How does a small helical protein hold on to a surface that mixes charged and oily groups? The site considered here, on a MerR family transcriptional regulator from Micrococcales, places arginines and glutamates among tyrosines, leucines and glycines. A binder must cover the nonpolar parts without leaving nearby charges stranded. Every structure and every effect on binding described here comes from computation, not experiment.

The target sequence is: MRIGELADRTGASVRSLRYYEERGLIAAQRSSTGQRLFAEDSVQRVRLIRGLLSAGLGTEAISDVLPCLSEPATQTSELTRRLIQEHDRLVEEIRQRETMRCALQQIIDESPPLGATDIQ

The starting binder, 84 residues long, is: RRALRRLSRRELRALARFLSEAFERGDDRLAEQELAMEGYEEAFGEGSPEARRGFAGIDEVLSVMFDRGLRDPDDVERVIRELA

In silico complex, binder last:
């Protein structure tokens, strides 16, 4: 399909699809006339890219996951493994931030109350 | 590499403007990226080299903002100055 049809079927803008291609997140082949053509599985790939962007992942993190999407039969296990790795990374970040939050809470608990009178 | 180092002063000002506006209106990273890219492309011309450099800059600033948990439009200019 041409880039305009891919845009219509995914809700993505043509400018975003060209950016995704430039970043290596999607790929086109050339027709006999030199036009970009996208395979049917590009629809699912773009929808996944957009879903991951909505979740807050950057294009580099998406690039780490995308090799799992090239073949449906093998993609499920490899995609699942990559998503579990990303999930585990986020769990560790949350644990580290919770440790920092707790340390700050202790400092606050040992500090003067907000609005305390200084005279007494 | 830092995409923002390739941008002119005019391009950096536009980046700050369109990203700040995108954070005021967008609900998530996808929406903010789309809004900023739309405005930037309108300012510099569809398919222009300037627009393409700006798209990489938008992506880079958004990545830093989200990694730091920053969602305030006022933080955009500070992050751009740090990266440029």

Each step makes several substitutions in the incumbent, the best design so far. Substituted residues always belong to the binder, and the partners they touch belong to the target.

Step 1. Would M37L+R52N+F55E+D59N hurt the binder's grip? Met37 and Phe55 lie against target Arg15 and Tyr19, Met37 also meeting Ser16. Arg52 pairs with Glu22, and Asp59 hydrogen-bonds to Tyr19 and Thr59.

Result: Yes, predicted binding weakens greatly, and no reliable complex emerges. Losing an aromatic ring and two hydrogen bonds around Tyr19 may be responsible.

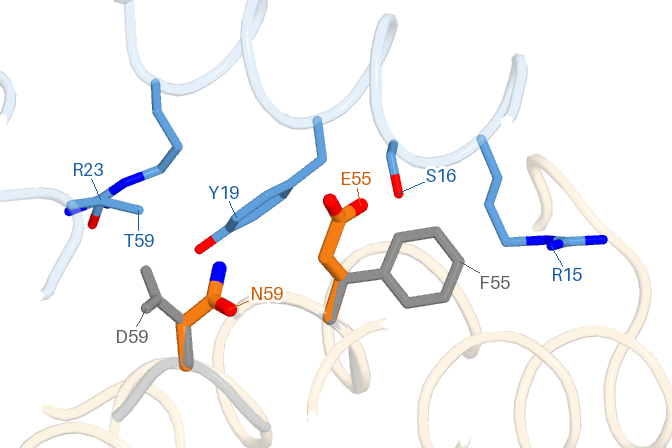
D59N and F55E are overlaid on the incumbent's pose near target Arg15, Tyr19 and Thr59, with old side chains gray, new ones orange and target residues blue, as in every close-up. The close-ups each come from a single predicted structure, whose polar contacts are dashed; the text goes by what most predictions agree on, which may be fewer bonds.

Step 2. Should R29L+L30A+E41Q+R52L be avoided? Arg29 rests on target Leu53, Gly56 and Leu57, and Leu30 on Arg50, Leu53 and Ser54. Glu41 and Arg52 form salt bridges with Arg15 and Glu22.

Result: Yes, modelled binding drops sharply, leaving the pose uncertain. The variant removes two charge pairs and shrinks a packing residue, any of which could matter.

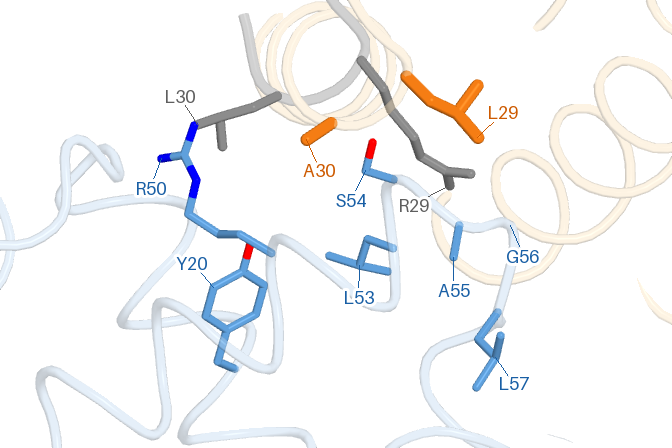
R29L and L30A appear beside target Arg50, Leu53 and Leu57.

Step 3. Does D28N+L30I+E34D+A56G sacrifice binding strength? Asp28 hydrogen-bonds to target Ser54, beside Leu30's patch. Glu34 engages Ser13, Ser16 and Arg50, while Ala56 grazes Tyr19.

Result: Yes, much of the predicted strength goes, with no dependable pose. Isoleucine's branching may fit poorly, or glycine may loosen the fourth helix.

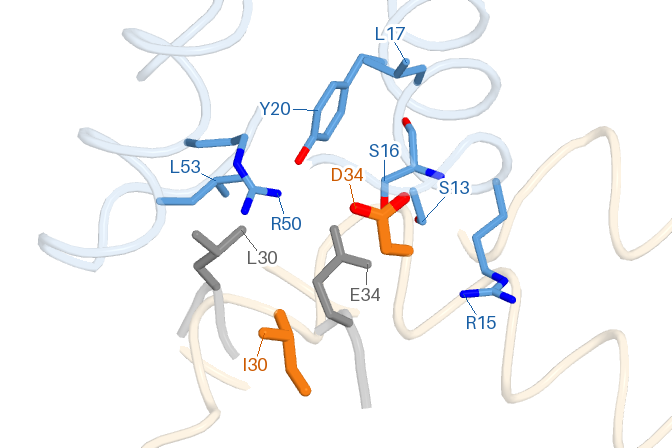
E34D and L30I are overlaid on the incumbent's pose near target Ser16, Arg50 and Leu53.

Step 4. Would R29I+Q33V+E34V+A56P hurt the grip? Arg29 and Glu34 hold the contacts just described, Gln33 brushes target Tyr19, Tyr20 and Leu53, and Ala56 skims Tyr19.

Result: Yes, the computed grip is far weaker and the binder's placement unclear. Valine cannot pair with Arg50, and proline probably disrupts its helix.

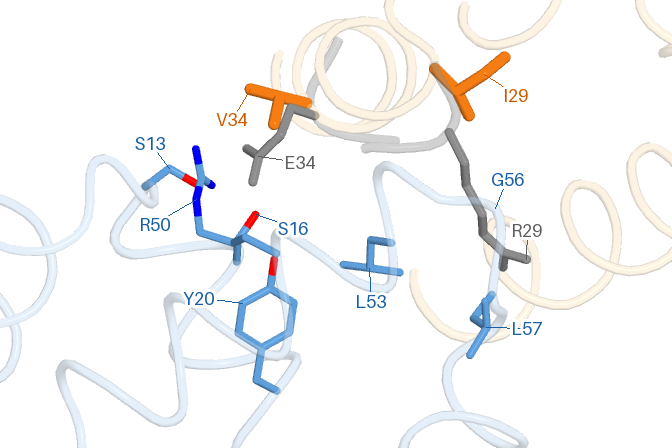
E34V and R29I are overlaid on the incumbent's pose near target Ser16, Arg50 and Leu57.

Step 5. Should L30Y+E38F+E41R be avoided? Leu30 nestles against target Arg50, Leu53 and Ser54, while both glutamates lie along Arg15.

Result: Yes, expected binding falls steeply, without a credible pose. Arg15 would face a positive charge in place of two acids, and tyrosine may be too bulky.

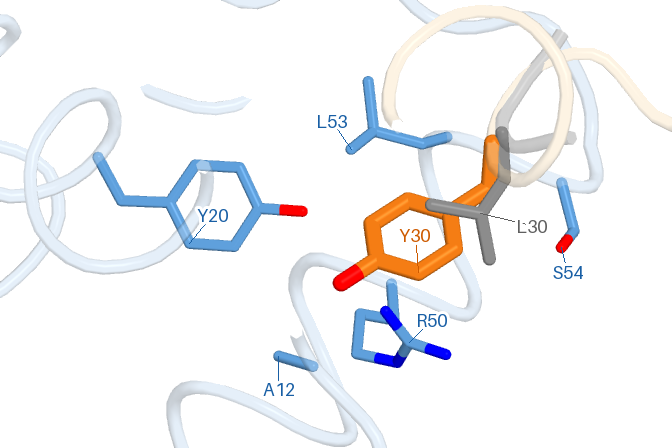
L30Y is overlaid on the incumbent's pose near target Arg50, Leu53 and Ser54.

Step 6. Does R1G+M37F+A56R sacrifice strength? Arg1 has no lasting partner, Met37 spans target Arg15, Ser16 and Tyr19, and Ala56 hardly reaches Tyr19.

Result: No, predicted strength improves, and this becomes the incumbent. Phe37 packs against Tyr19, and Arg56 forms a salt bridge with Glu22 despite sitting near positive Arg23. Gly1 touches nothing steadily. The ring contact, the charge pair or both could explain the gain.

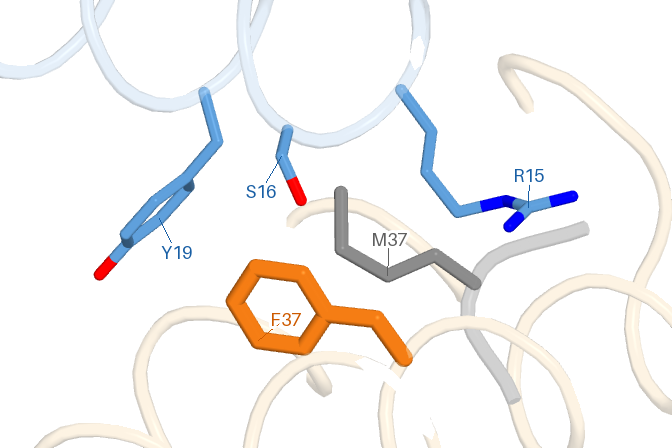
M37F appears beside target Arg15, Ser16 and Tyr19.

Step 7. Would E24R+G47N+P73A hurt the grip? None of the original residues keeps contact with the target.

Result: No, modelled binding holds about steady, and the incumbent stays. Asn47 reaches target Arg18 from a loop, with no evident net benefit.

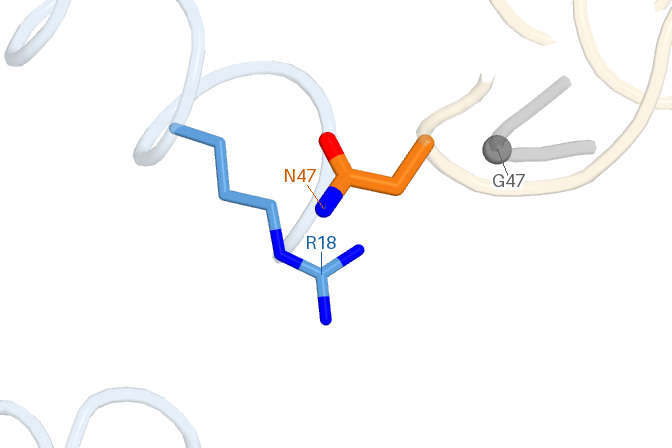
G47N appears beside target Arg18.

Step 8. Should R2S+A31S+G47N be avoided? Again, all three original residues lack steady partners.

Result: Yes, predicted binding drops heavily and the pose becomes unreliable. Contacts do not explain this. Since G47N was tolerated in step 7, the serines are suspects, perhaps through weaker helices.

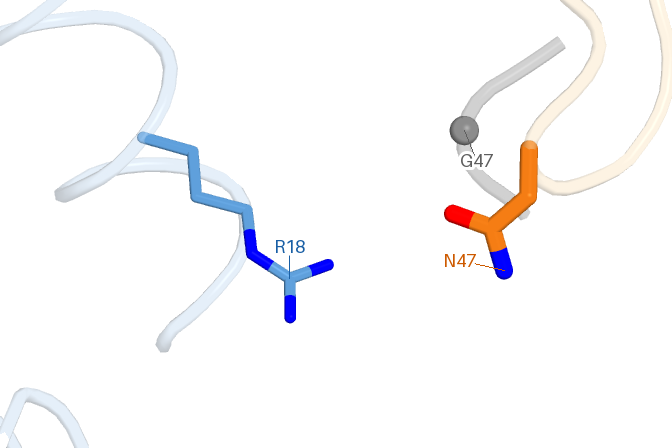
G47N is overlaid on the incumbent's pose near target Arg18.

Step 9. Does E21Q+Q33H+E38R+R56D sacrifice strength? Glu21 has no regular partner, Gln33 grazes target Tyr20 and Leu53, Glu38 lies on Arg15, and Arg56 pairs with Glu22.

Result: Yes, computed strength falls greatly, with no trustworthy pose. Both charge reversals would bring like charges together, a likely cause.

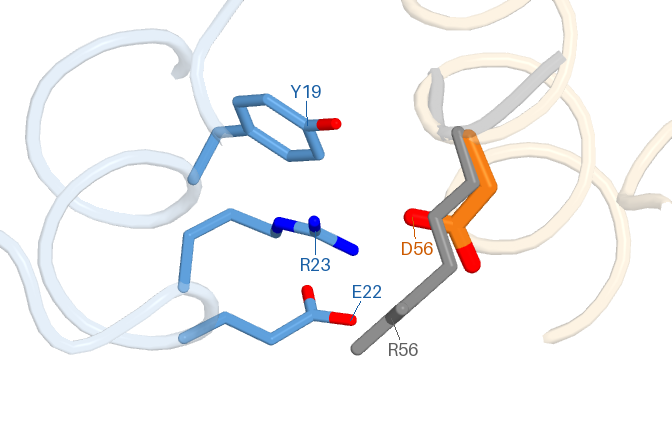
R56D is overlaid on the incumbent's pose near target Tyr19, Glu22 and Arg23.

Step 10. Would A31S+G47N+F66Y hurt the grip? Of the original residues, only Phe66 has a steady contact, with target Gly56.

Result: Yes, the predicted grip weakens drastically and no pose is convincing. The added hydroxyl may suit Gly56 poorly, but A31S also featured in step 8's loss.

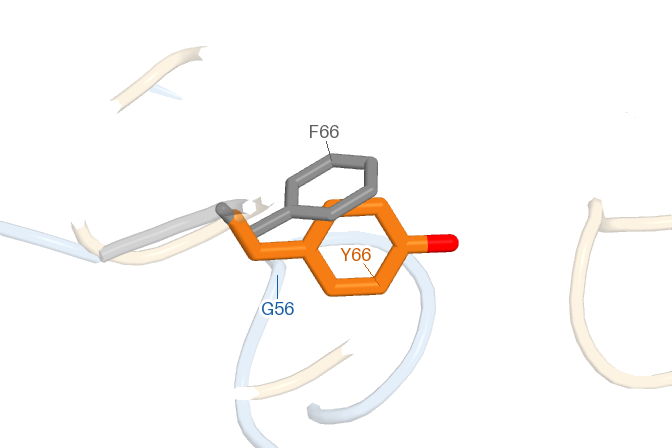
F66Y is overlaid on the incumbent's pose near target Gly56.

Step 11. Should L30Y+R56F+F66W be avoided? Leu30 covers the patch around target Leu53, Arg56 bridges to Glu22, and Phe66 covers Gly56.

Result: Yes, modelled binding plunges and the complex is uncertain. Larger rings may crowd two packed sites, while phenylalanine cannot replace the salt bridge.

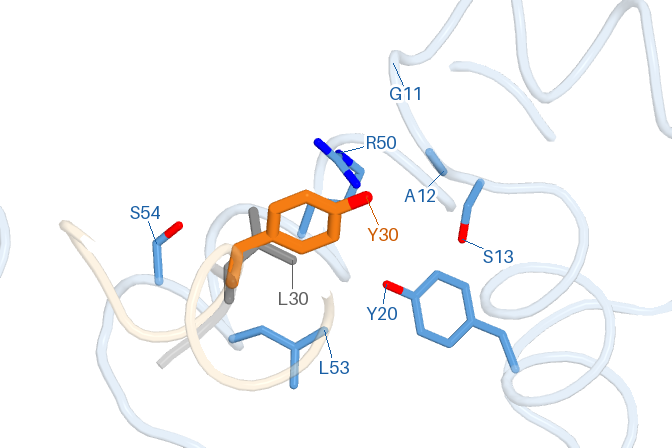
L30Y is overlaid on the incumbent's pose near target Tyr20, Arg50 and Leu53.

Step 12. Does Q33M+E34D+S63D+D67A sacrifice strength? Gln33 skims target Tyr20 and Leu53, Glu34 engages Ser13, Ser16 and Arg50, Ser63 brushes Gly58, and Asp67 has no steady partner.

Result: No, predicted strength improves, giving a new incumbent. Met33 packs against Tyr19 and Leu53, and the shorter Asp34 keeps Ser16 and Arg50. Positions 63 and 67 gain no contacts. Binder Arg29 leaves Leu53 and hydrogen-bonds to the backbone of Gly56. Methionine's flexible, nonpolar chain plausibly fills a gap, though its contribution is not isolated.

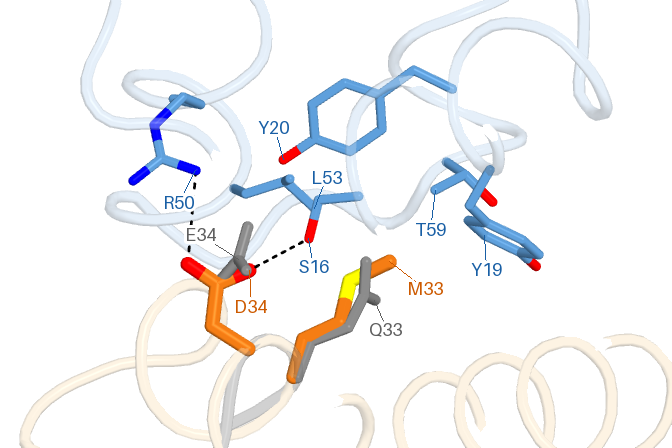
E34D and Q33M appear near target Ser16, Tyr19, Arg50 and Leu53, with the old binder overlaid on the new pose.

Step 13. Would L30H+E41D+E46S+R71S hurt the grip? Leu30 contacts target Arg50, Leu53 and Ser54, and Glu41 pairs with Arg15. Glu46 grazes Arg18, and Arg71 sits near like-charged Arg89.

Result: Yes, computed binding is much weaker. His30 hydrogen-bonds to Arg50 but loses Ser54, Asp41 retains Arg15, and neither serine holds a contact. Binder Asp34 loses its bridge to Arg50, and Met33 shifts from Tyr19 to Tyr20. Histidine may be disturbing its neighbours' fit.

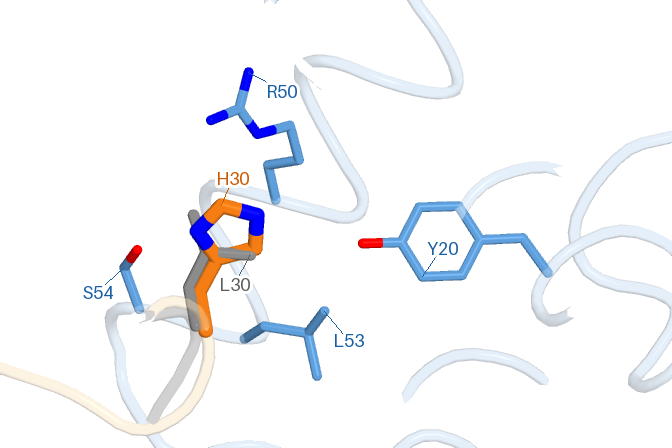
L30H appears beside target Tyr20, Arg50, Leu53 and Ser54.

Step 14. Should D28Y+E46K+R52L+R56K be avoided? Asp28 bonds to target Ser54, while Glu46 and Arg52 only brush Arg18 and Glu22, respectively. Arg56 pairs with Glu22 and now packs on Tyr19 and Arg23.

Result: Yes, expected binding drops sharply, with no settled pose. Lysine keeps the charge but lacks arginine's flat end group. Bulk at position 28 or repulsion from Arg18 could equally be responsible.

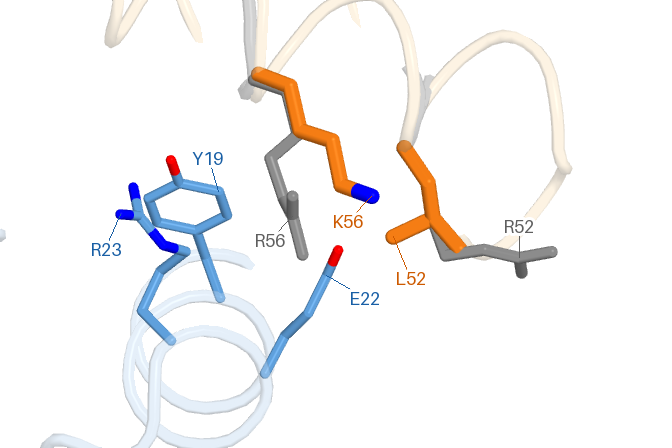
R56K and R52L are overlaid on the incumbent's pose near target Tyr19, Glu22 and Arg23.

Step 15. Does D28L+D34N+E46R+R56Y sacrifice strength? The original residues meet target Ser54, Ser16 and Arg50, Arg18 (faintly), and Tyr19, Glu22 and Arg23, in that order.

Result: Yes, predicted strength falls a long way and the pose is doubtful. Neutral residues at positions 34 and 56 forfeit two salt bridges, which probably contributes.

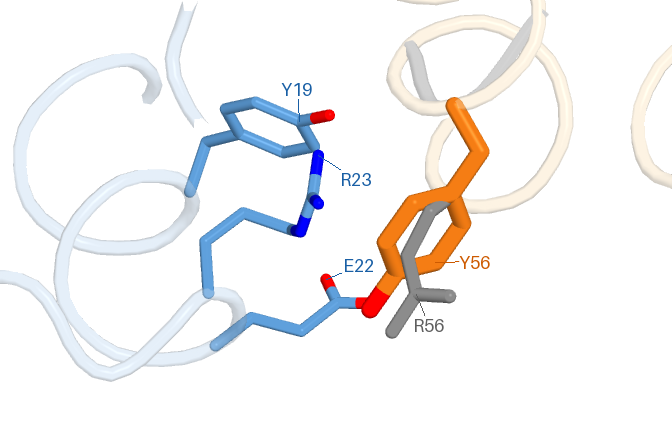
R56Y is overlaid on the incumbent's pose near target Tyr19, Glu22 and Arg23.

Step 16. Would D27S+D28N+G47N hurt the grip? Asp28 hydrogen-bonds to target Ser54, and the other two have no steady partners.

Result: No, modelled binding is about unchanged, so the incumbent stays. Ser27 remains free, and Asn47 again meets Arg18. Asn28 still touches Ser54 but loses the hydrogen bond, suggesting that bond is dispensable here.

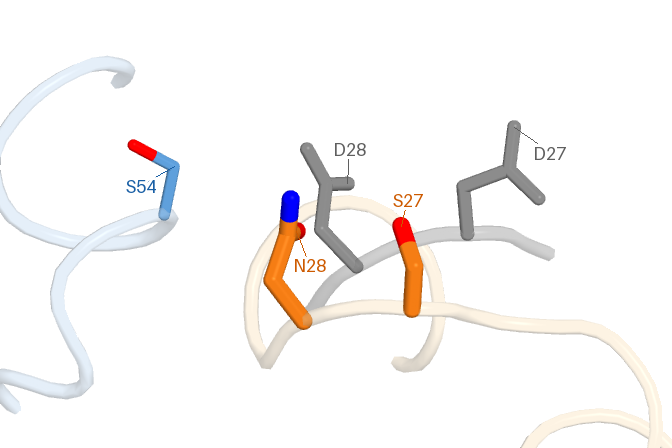
D28N and D27S appear with target Ser54.

The best design is the one from step 12, carrying R1G+M37F+A56R and Q33M+E34D+S63D+D67A. It has a confidently modelled interface and is predicted to bind far better than the start.

Its sequence is: GRALRRLSRRELRALARFLSEAFERGDDRLAEMDLAFEGYEEAFGEGSPEARRGFRGIDEVLDVMFARGLRDPDDVERVIRELA

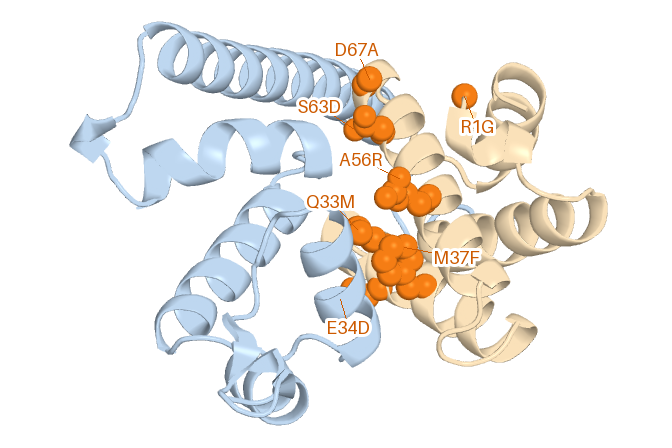
The whole final complex shows the target in pale blue, the binder in pale orange and the side chains that differ from the start as orange spheres.

So what does this target want? The predictions favor an interface carried mainly by the binder's third and fourth helices. Nonpolar Met33, Phe37 and Phe55 surround target Tyr19, Leu30 joins Met33 on target Leu53, and Arg29 and Phe66 cover target Gly56. Acids answer the target's arginines: Glu38 and Glu41 for Arg15, Asp34 for Arg50, and Asp59 for Arg23, with Asp59 also hydrogen-bonding to Tyr19 and Thr59. Binder Arg56 supplies both packing and a positive partner for target Glu22.

The predictions disfavor reversing or removing those paired charges, replacing Leu30, enlarging Phe66, and putting serine at binder position 31. Because substitutions always came in groups, each of these cautions is an inference from the combinations tried.